Nanobody replacements against a type 11 methyltransferase

The target is a type 11 methyltransferase from Actinomycetes: MTGGQAVTTVHGRCCPTAVYEAGLRSVAGRLWIRHTDGRRESLPVDRWRGGVKPGDAFLLRRCNGPTLDVGCGPGRLAAALTVRGIPALGIDVAPFAVELTRRAGAVALRRDVFGRLPGEGRWAALVLADGNIGIGGDPARLLSRTTELLAPTGRALVELEPPGRPTGAHLIRLEGPDGRVSRAFPWAFVGVEEIAHLAAGAGLRIMEIWRSKGRCFAALGS

The starting nanobody, numbered sequentially along its chain, is: QVQLQESGGGLVQAGGSLRLSCAASGTIFSDNYVGWYRQAPGKEREFVAAISPGGITFYADSVKGRFTISRDNAKNTVYLQMNSLKPEDTAVYYCAVSKGFEEEPSGNAYWGQGTQVTVSS

This is the structural model for those sequences.
């Protein structure tokens, strides 16, 4: 997530990272997106903390060299790549997410995807799973950033919203297990109908679109 | 050094319009969010609108549909068009630039000096 790392305010509004980390630390693992229209959407934190999920295998098989896992969370994908002998780096802005990734046996750094990163221009694969194409609420910019990070033959592997789900860039908030609601932050929800236009604007083309276990993905390359 | 200068404030009757400008020196907008914030007397500074580096716009619920943020990269300027103004919009309006979006930014953002907007009933 791209947001401030400011300290929580006294009146229950805290930075999104703090609410996210509260969800990761909680035994129940409950976390919600609060939409601007007041609706809540549950986030599957327990599934993030688990091992490889349905659909991950085909994503992981497409990581055929050094891989950057953007918004790695507790690190399930970075750890799975590491076990398979593929050099992987997880990045996240949340220090507890980085800690969990390291406990899972993967290399991780506390980094913003838009800041300086090791290996810029040399990554074989860059993974934006679990809606992480939405980081910053500016997916065109994020895809332009991926072209700066990838080797010339590298691929961005992007998880997309399934058909029929609302898309677009919005301000959202997180709600944590103790009922605290974060400050607003931008996020984008990107589906199959948007990805071709966004990729083209970044100088990328769709190499492949696939579905697996109800999830939708695109591989993008120059 | 980066400097931000707001302009366009003033006195306007309810229902009227104003256009604020935030002009910057240097290369401040290309990789940053630019936001407008406001502070009424005795109240905390609150978020109004922001524009991302890629031109995506975000608004506080209280101004959605009435205010429009835009950017002119050639002039290194961000605008806030304020329509259908209400007395509740009376505040000092500040432009701020930061690497990430901040609803309530810390002291790490670059801030302008502010411009007064007064909406009379």
């Amino acid at each position: 997530m791209t947001g401030g790392q400011a300290v929580t305010t006294v009146h229950g509004r805290c930075c999104p990272t703090a609410v996210y980390e509260a969800g990761l630390r909680s035994v129940a693992g409950r976390l919600w997106i609060r939409h601007t229209d007041g609706r809540r959407e549950s986030l599957p934190v327990d599934r993030w903390r688990g091992g490889v999920k349905p659909g991950d295998a085909f994503l992981l098989r497409r990581c055929n060299g050094p891989t950057l896992d953007v918004g790695c969370g507790p690190g399930r994908l970075a750890a799975a790549l590491t076990v398979r002998g593929i050099p992987a780096l997880g990045i996240d802005v949340a220090p507890f997410a980085v800690e969990l990734t390291r406990r899972a046996g993967a290399v991780a750094l506390r980094r913003d995807v838009f800041g300086r990163l090791p290996g810029e221009g040399r990554w074989a694969a860059l993974v934006l799973a679990d809606g992480n194409i939405g980081i910053g609420g500016d997916p065109a910019r994020l895809l332009s950033r991926t072209t700066e990070l990838l080797a010339p033959t590298g691929r961005a592997l992007v998880e997309l919203e399934p058909p029929g789900r609302p898309t677009g860039a919005h301000l959202i908030r997180l709600e944590g297990p103790d009922g605290r609601v974060s400050r607003a932050f931008p996020w984008a929800f990107v589906g199959v109908e948007e990805i071709a236009h966004l990729a083209a604007g970044a100088g990328l083309r769709i190499m492949e679109i696939w579905r697996s276990k109800g999830r939708c993905f695109a591989a993008l390359g120059s | 050094q980066v400097q931000l200068q707001e302009s366009g404030g003033g006195l306007v009757q309810a229902g009227g319009s104003l256009r604020l400008s935030c002009a910057a020196s240097g290369t401040i907008f290309s990789d940053n969010y630019v936001g407008w914030y406001r502070q009424a007397p005795g109240k905390e500074r609150e978020f109004v609108a922001a524009i991302s580096p890629g031109g995506i716009t975000f608004y506080a619920d209280s101004v959605k549909g009435r205010f429009t943020i835009s950017r002119d990269n050639a002039k290194n300027t961000v605008y806030l068009q304020m329509n259908s103004l209400k007395p509740e919009d009376t505040a000092v309006y500040y432009c701020a630039v930061s690497k990430g979006f901040e609803e309530e930014p810390s002291g790490n953002a670059y801030w302008g000096q502010g411009t007064q907007v007064t909406v009379s009933s």

All structures and changes in binding described here are predicted, and none is measured.

Q: How does p.Ile56Thr + p.Phe101Leu, in the binder's CDR2 and CDR3, compare with the start?

A: It ranks far lower, so the start remains the baseline. Thr56 hydrogen-bonds to target Asp138, where isoleucine packed. Leu101 keeps phenylalanine's contacts with target Leu171 and Pro186 but loses Ala184 and Phe185, and the binder shifts. Leucine may cover this largely nonpolar patch less well, though neither replacement is isolated.

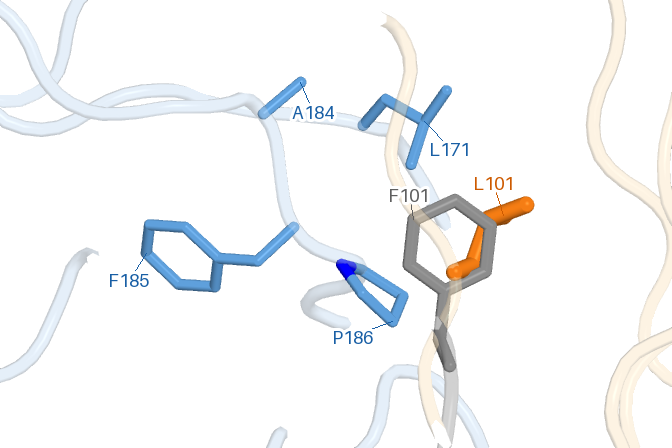
The p.Phe101Leu replacement, old side chain gray and new orange, with target Leu171, Ala184, Phe185 and Pro186 in blue. In every panel, a dashed line is a polar contact in that particular model; only those that persist from model to model count as bonds in the text.

Q: What follows from p.Tyr33Ser + p.Glu103Ser, in CDR1 and CDR3?

A: Predicted affinity decreases sharply, and the baseline stands. Binder Tyr33 had hydrogen-bonded to the backbone of target Gly136, while Glu103 had paired with target Arg173 and bonded to the Ala184 backbone. Serine plausibly lacks the necessary reach and charge, but the mutant cannot be placed reliably.

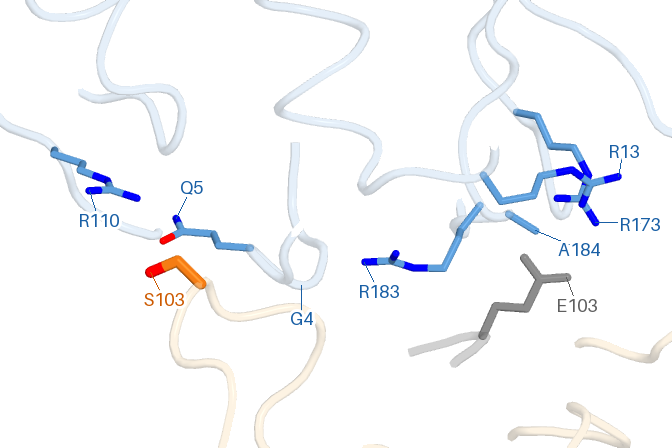
The p.Glu103Ser replacement, overlaid on the baseline pose, near target Arg13, Arg173, Arg183 and Ala184.

Q: What about p.Glu103Trp alone?

A: This mutant underperforms in silico and is dropped. Tryptophan rests against target Arg183 and Ala184 but gives up the Arg173 salt bridge and the Ala184 hydrogen bond. Binder Glu104 gains a salt bridge to target Arg183, which apparently does not make up for the missing carboxylate.

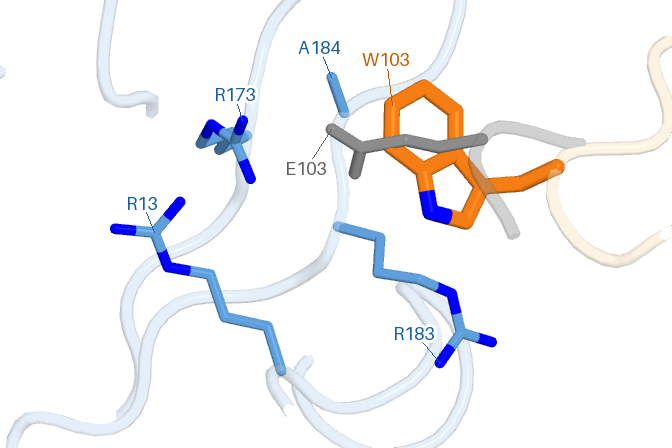
The p.Glu103Trp replacement with target Arg13, Arg173, Arg183 and Ala184.

Q: How does p.Gly54Ser + p.Ser106Gly, in CDR2 and CDR3, fare?

A: Predicted affinity increases, making this the baseline. Ser54 retains glycine's backbone hydrogen bond to target Asp138 and also bonds to it through its hydroxyl. Binder position 106 has no stable contact before or after, while Glu103 gains a backbone-to-backbone bond with target Ala184. The hydroxyl suits an acidic partner and is a plausible cause, though the replacements are not separated.

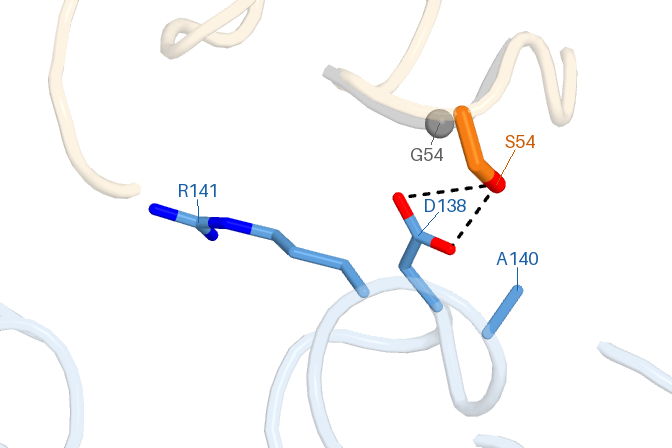
The p.Gly54Ser replacement beside target Asp138, Ala140 and Arg141.

Q: What does p.Phe58Ser + p.Tyr59Met, both in CDR2, do?

A: The calculation strongly disfavors it, and it is discarded. Binder Phe58 had lain against target Gly137, Ala169, His170, Leu171 and Pro186, whereas Tyr59 only grazed Leu171. No dependable pose emerges, so the cost of removing the broad Phe58 ring is an inference.

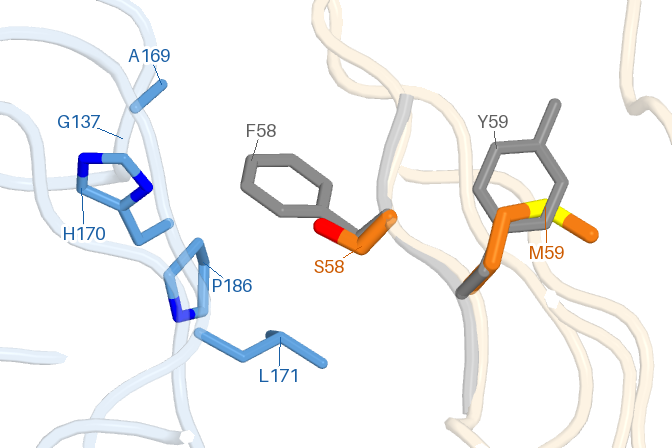
The p.Phe58Ser + p.Tyr59Met mutant, overlaid on the baseline pose, with target Gly137, Ala169, His170, Leu171 and Pro186.

Q: Where does p.Ser52His + p.Tyr59Phe, also in CDR2, rank?

A: It ranks far lower, leaving the baseline unchanged. Binder Ser52 had nestled against target Asp138 and hydrogen-bonded to it. Histidine may be too bulky there, while phenylalanine removes only a hydroxyl from marginal Tyr59. The mutant's placement is too uncertain to confirm this.

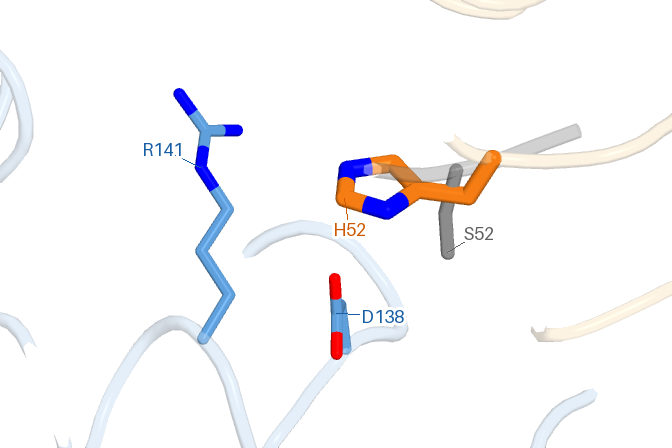
The p.Ser52His replacement near target Asp138 and Arg141.

Q: What is the effect of p.Ser54Thr + p.Glu103Asp?

A: Predicted affinity is about the same, and neither replacement is kept. Thr54 preserves the hydrogen bonds to target Asp138 and adds packing against Asp138, Ala140 and Arg141. Binder Asp103 holds target Arg173 and Ala184 but lacks glutamate's contacts with Arg13 and Arg183. Conserving the hydroxyl and the carboxylate seems sufficient.

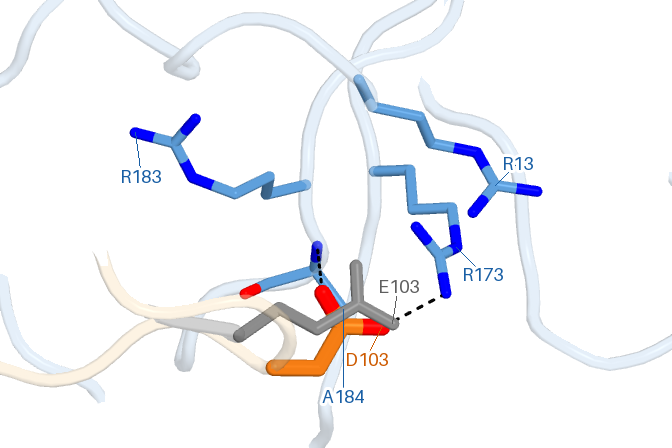
The p.Glu103Asp replacement with target Arg13, Arg173, Arg183 and Ala184.

Q: How does p.Tyr33Glu + p.Glu103Met perform?

A: It is far inferior by the score and is set aside. Glu33 merely brushes target Pro186, where tyrosine hydrogen-bonded to Gly136 and Arg141. Met103 loses glutamate's salt bridges and finds no lasting partner. The binder moves, and its Phe101 leaves target Leu171 and Pro186, suggesting that the lost polar contacts help position it.

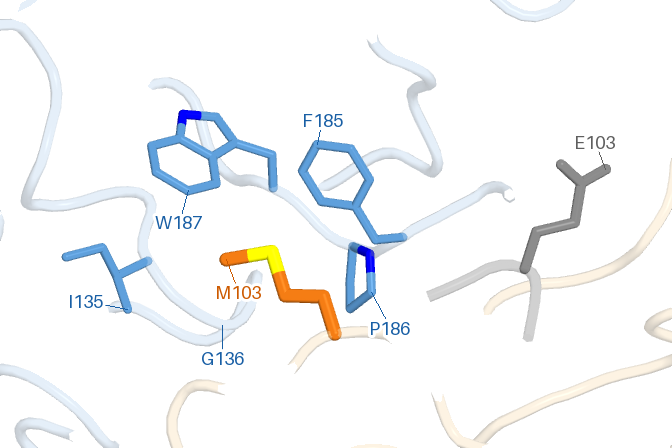
The p.Glu103Met replacement, with the old binder overlaid on the new pose, near target Ile135, Gly136, Phe185, Pro186 and Trp187.

Q: What happens with p.Tyr33Ile + p.Phe101Leu + p.Glu104Gln?

A: Predicted affinity decreases greatly, so the baseline stays. Ile33 cannot supply tyrosine's hydrogen bonds, Leu101 trades target Leu171 and Pro186 for a faint touch on Asp112, and Gln104 loses contact with target Arg183. In the shifted pose, binder Glu102 and Glu103 also lose salt bridges. No single replacement can be blamed.

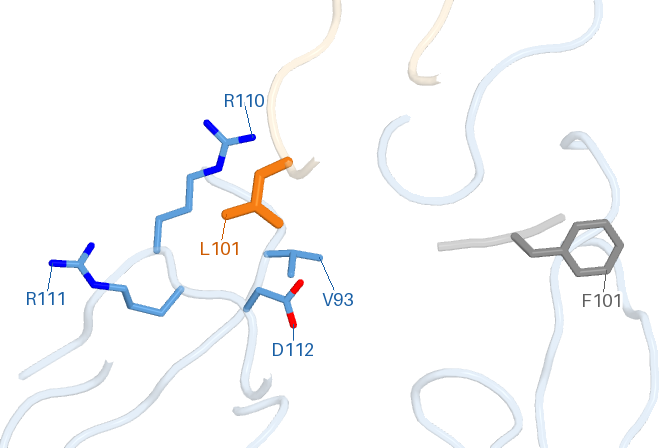
The p.Phe101Leu replacement, with the old binder overlaid on the new pose, near target Val93, Arg110, Arg111 and Asp112.

Q: How does p.Ile56Leu + p.Gly106His compare?

A: It ranks about level and is not adopted. Leu56 only skims target Asp138 and its surroundings, where isoleucine packed, and binder Phe58 loses target Gly137. Unlike glycine, His106 contacts and hydrogen-bonds to target Arg183. The gain and the losses may cancel.

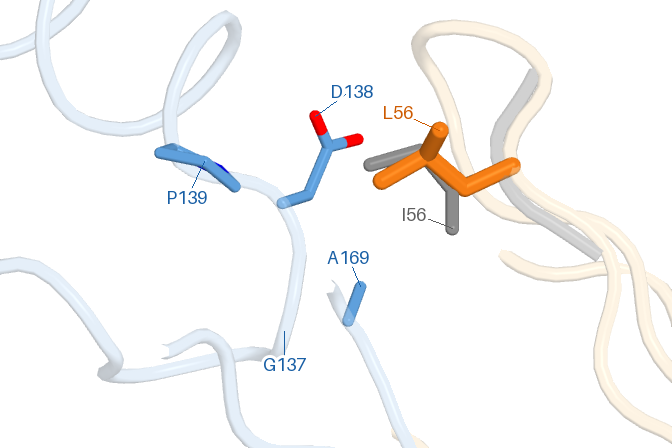
The p.Ile56Leu replacement with target Gly137, Asp138, Pro139 and Ala169.

Q: What does p.Tyr59Asp do on its own?

A: It outperforms the baseline in silico and takes its place. Old and new side chains alike make only glancing contact with target Leu171. Binder Phe101 gains packing against target Phe185, while Glu103 loses packing against target Arg183. These small changes do not clearly explain the result.

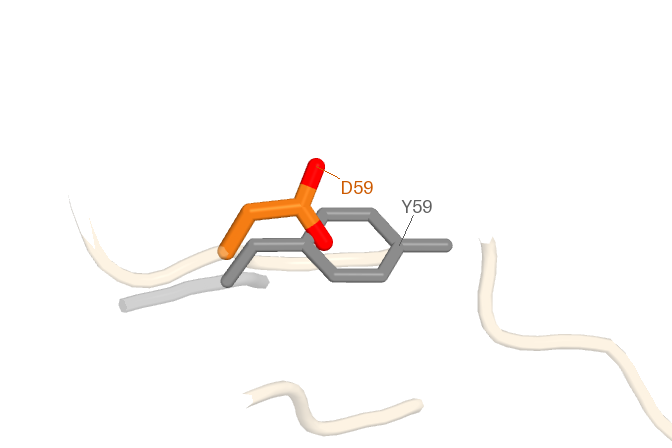
The p.Tyr59Asp replacement, with no target residue near enough to draw.

Q: What comes of p.Ser54Gly + p.Gly106Ser, which restores the starting residues there?

A: The mutant ranks far lower and is rejected. Gly54 keeps the backbone bond to target Asp138 but loses the hydroxyl's bond, and binder position 106 still has no steady partner. This again points toward Ser54, although the drop is large for so modest a change in contacts.

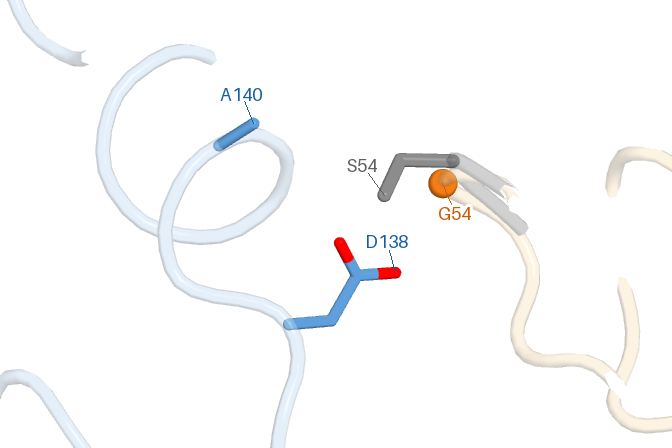
The p.Ser54Gly replacement beside target Asp138 and Ala140.

Q: How does p.Ser52Ile + p.Phe101Val + p.Glu103Gln fare?

A: It underperforms badly in silico, and the baseline holds. The binder loses the hydroxyl that Ser52 offered target Asp138, the ring that covered target Leu171, Phe185 and Pro186, and the charge that met target Arg173. Any of these could matter, and there is no trustworthy pose from which to read new contacts.

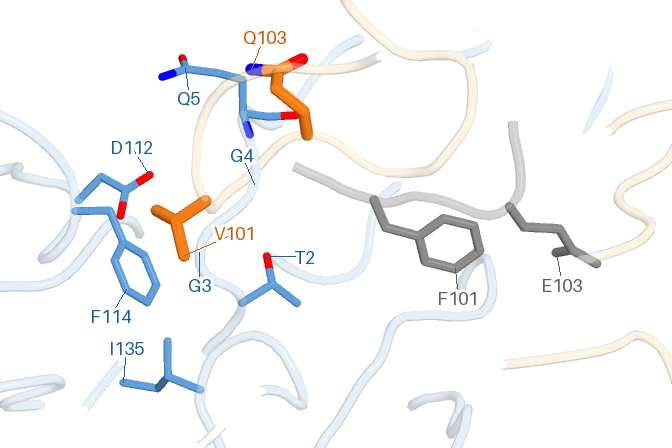
The p.Phe101Val + p.Glu103Gln replacements, overlaid on the baseline pose, with target residues including Gln5, Asp112, Phe114 and Ile135.

Q: What about p.Glu103Asp alone?

A: The calculation is about neutral, so glutamate stays. Aspartate keeps the salt bridge to target Arg173 and the Ala184 contacts, adding a backbone-to-backbone bond there. Binder Glu102 gains packing against target Pro16 and Arg183, while Phe101 loses target Phe185. Charge appears to matter more than exact length at position 103.

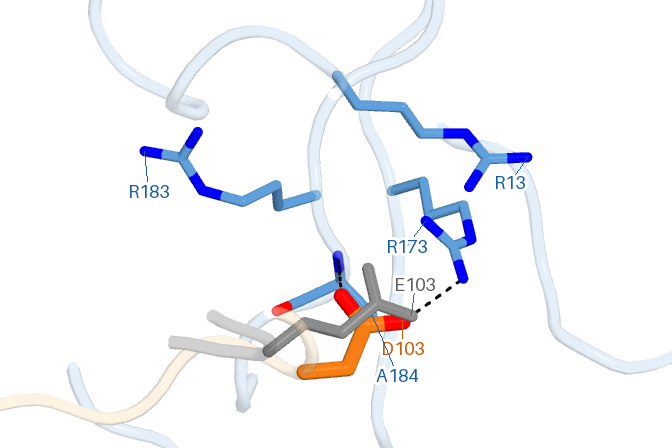
The p.Glu103Asp replacement among target Arg13, Arg173, Arg183 and Ala184.

Q: Where does p.Gly100Asn + p.Glu103Asp + p.Gly106Ser, all in CDR3, rank?

A: It ranks higher and becomes the baseline. Asn100 lightly touches target Asp112, where glycine had no stable contact. Asp103 again holds target Arg173 and Ala184, and Ser106 has no steady partner. Binder Glu104 gains a salt bridge to target Arg13, Glu102 meets target Pro16, and Phe101 loses target Phe185. Since p.Glu103Asp alone is neutral, the gain probably involves the other replacements, perhaps through loop shape.

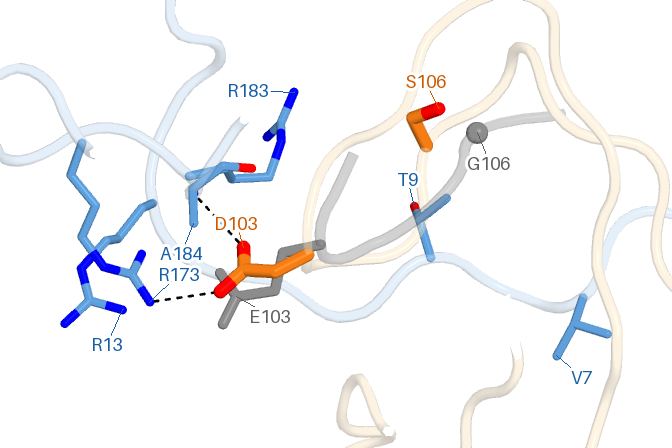
The p.Glu103Asp + p.Gly106Ser replacements with target residues including Arg13, Arg173, Arg183 and Ala184.

The best design overall carries p.Gly54Ser + p.Tyr59Asp + p.Gly100Asn + p.Glu103Asp, ranks far higher than the start and has a confidently predicted interface. Its sequence is: QVQLQESGGGLVQAGGSLRLSCAASGTIFSDNYVGWYRQAPGKEREFVAAISPSGITFDADSVKGRFTISRDNAKNTVYLQMNSLKPEDTAVYYCAVSKNFEDEPSGNAYWGQGTQVTVSS

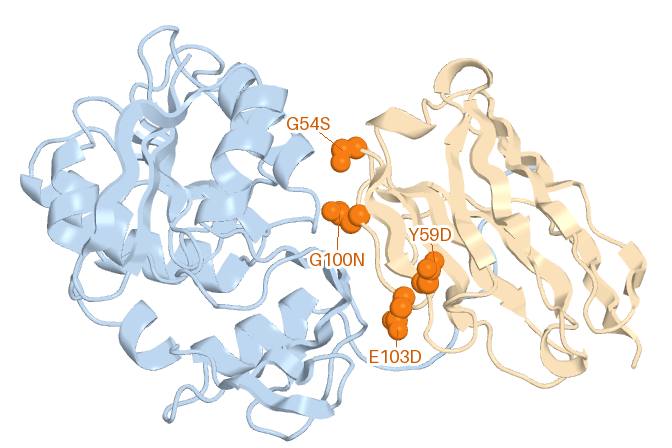
The whole final complex, target pale blue and binder pale orange, with side chains that differ from the start as orange spheres.

Against this target, the predictions favor small hydroxyl side chains facing Asp138: serine at binder position 52, and serine or threonine at 54. They favor keeping the binder's aromatic Phe58 and Phe101 over target Leu171 and Pro186, and its Tyr33 within hydrogen-bonding reach of target Gly136, although that evidence comes from combined replacements. Binder position 103 calls for glutamate or aspartate to meet target Arg173, flanked by Glu102 and Glu104, which pair with target Arg183 and Arg13. At the binder's marginal position 59, aspartate is favored over tyrosine for unclear reasons. The mutants to avoid, by the calculation, are those that remove the charge at 103, strip the rings from 33, 58 or 101, enlarge 52 or take the hydroxyl from 54.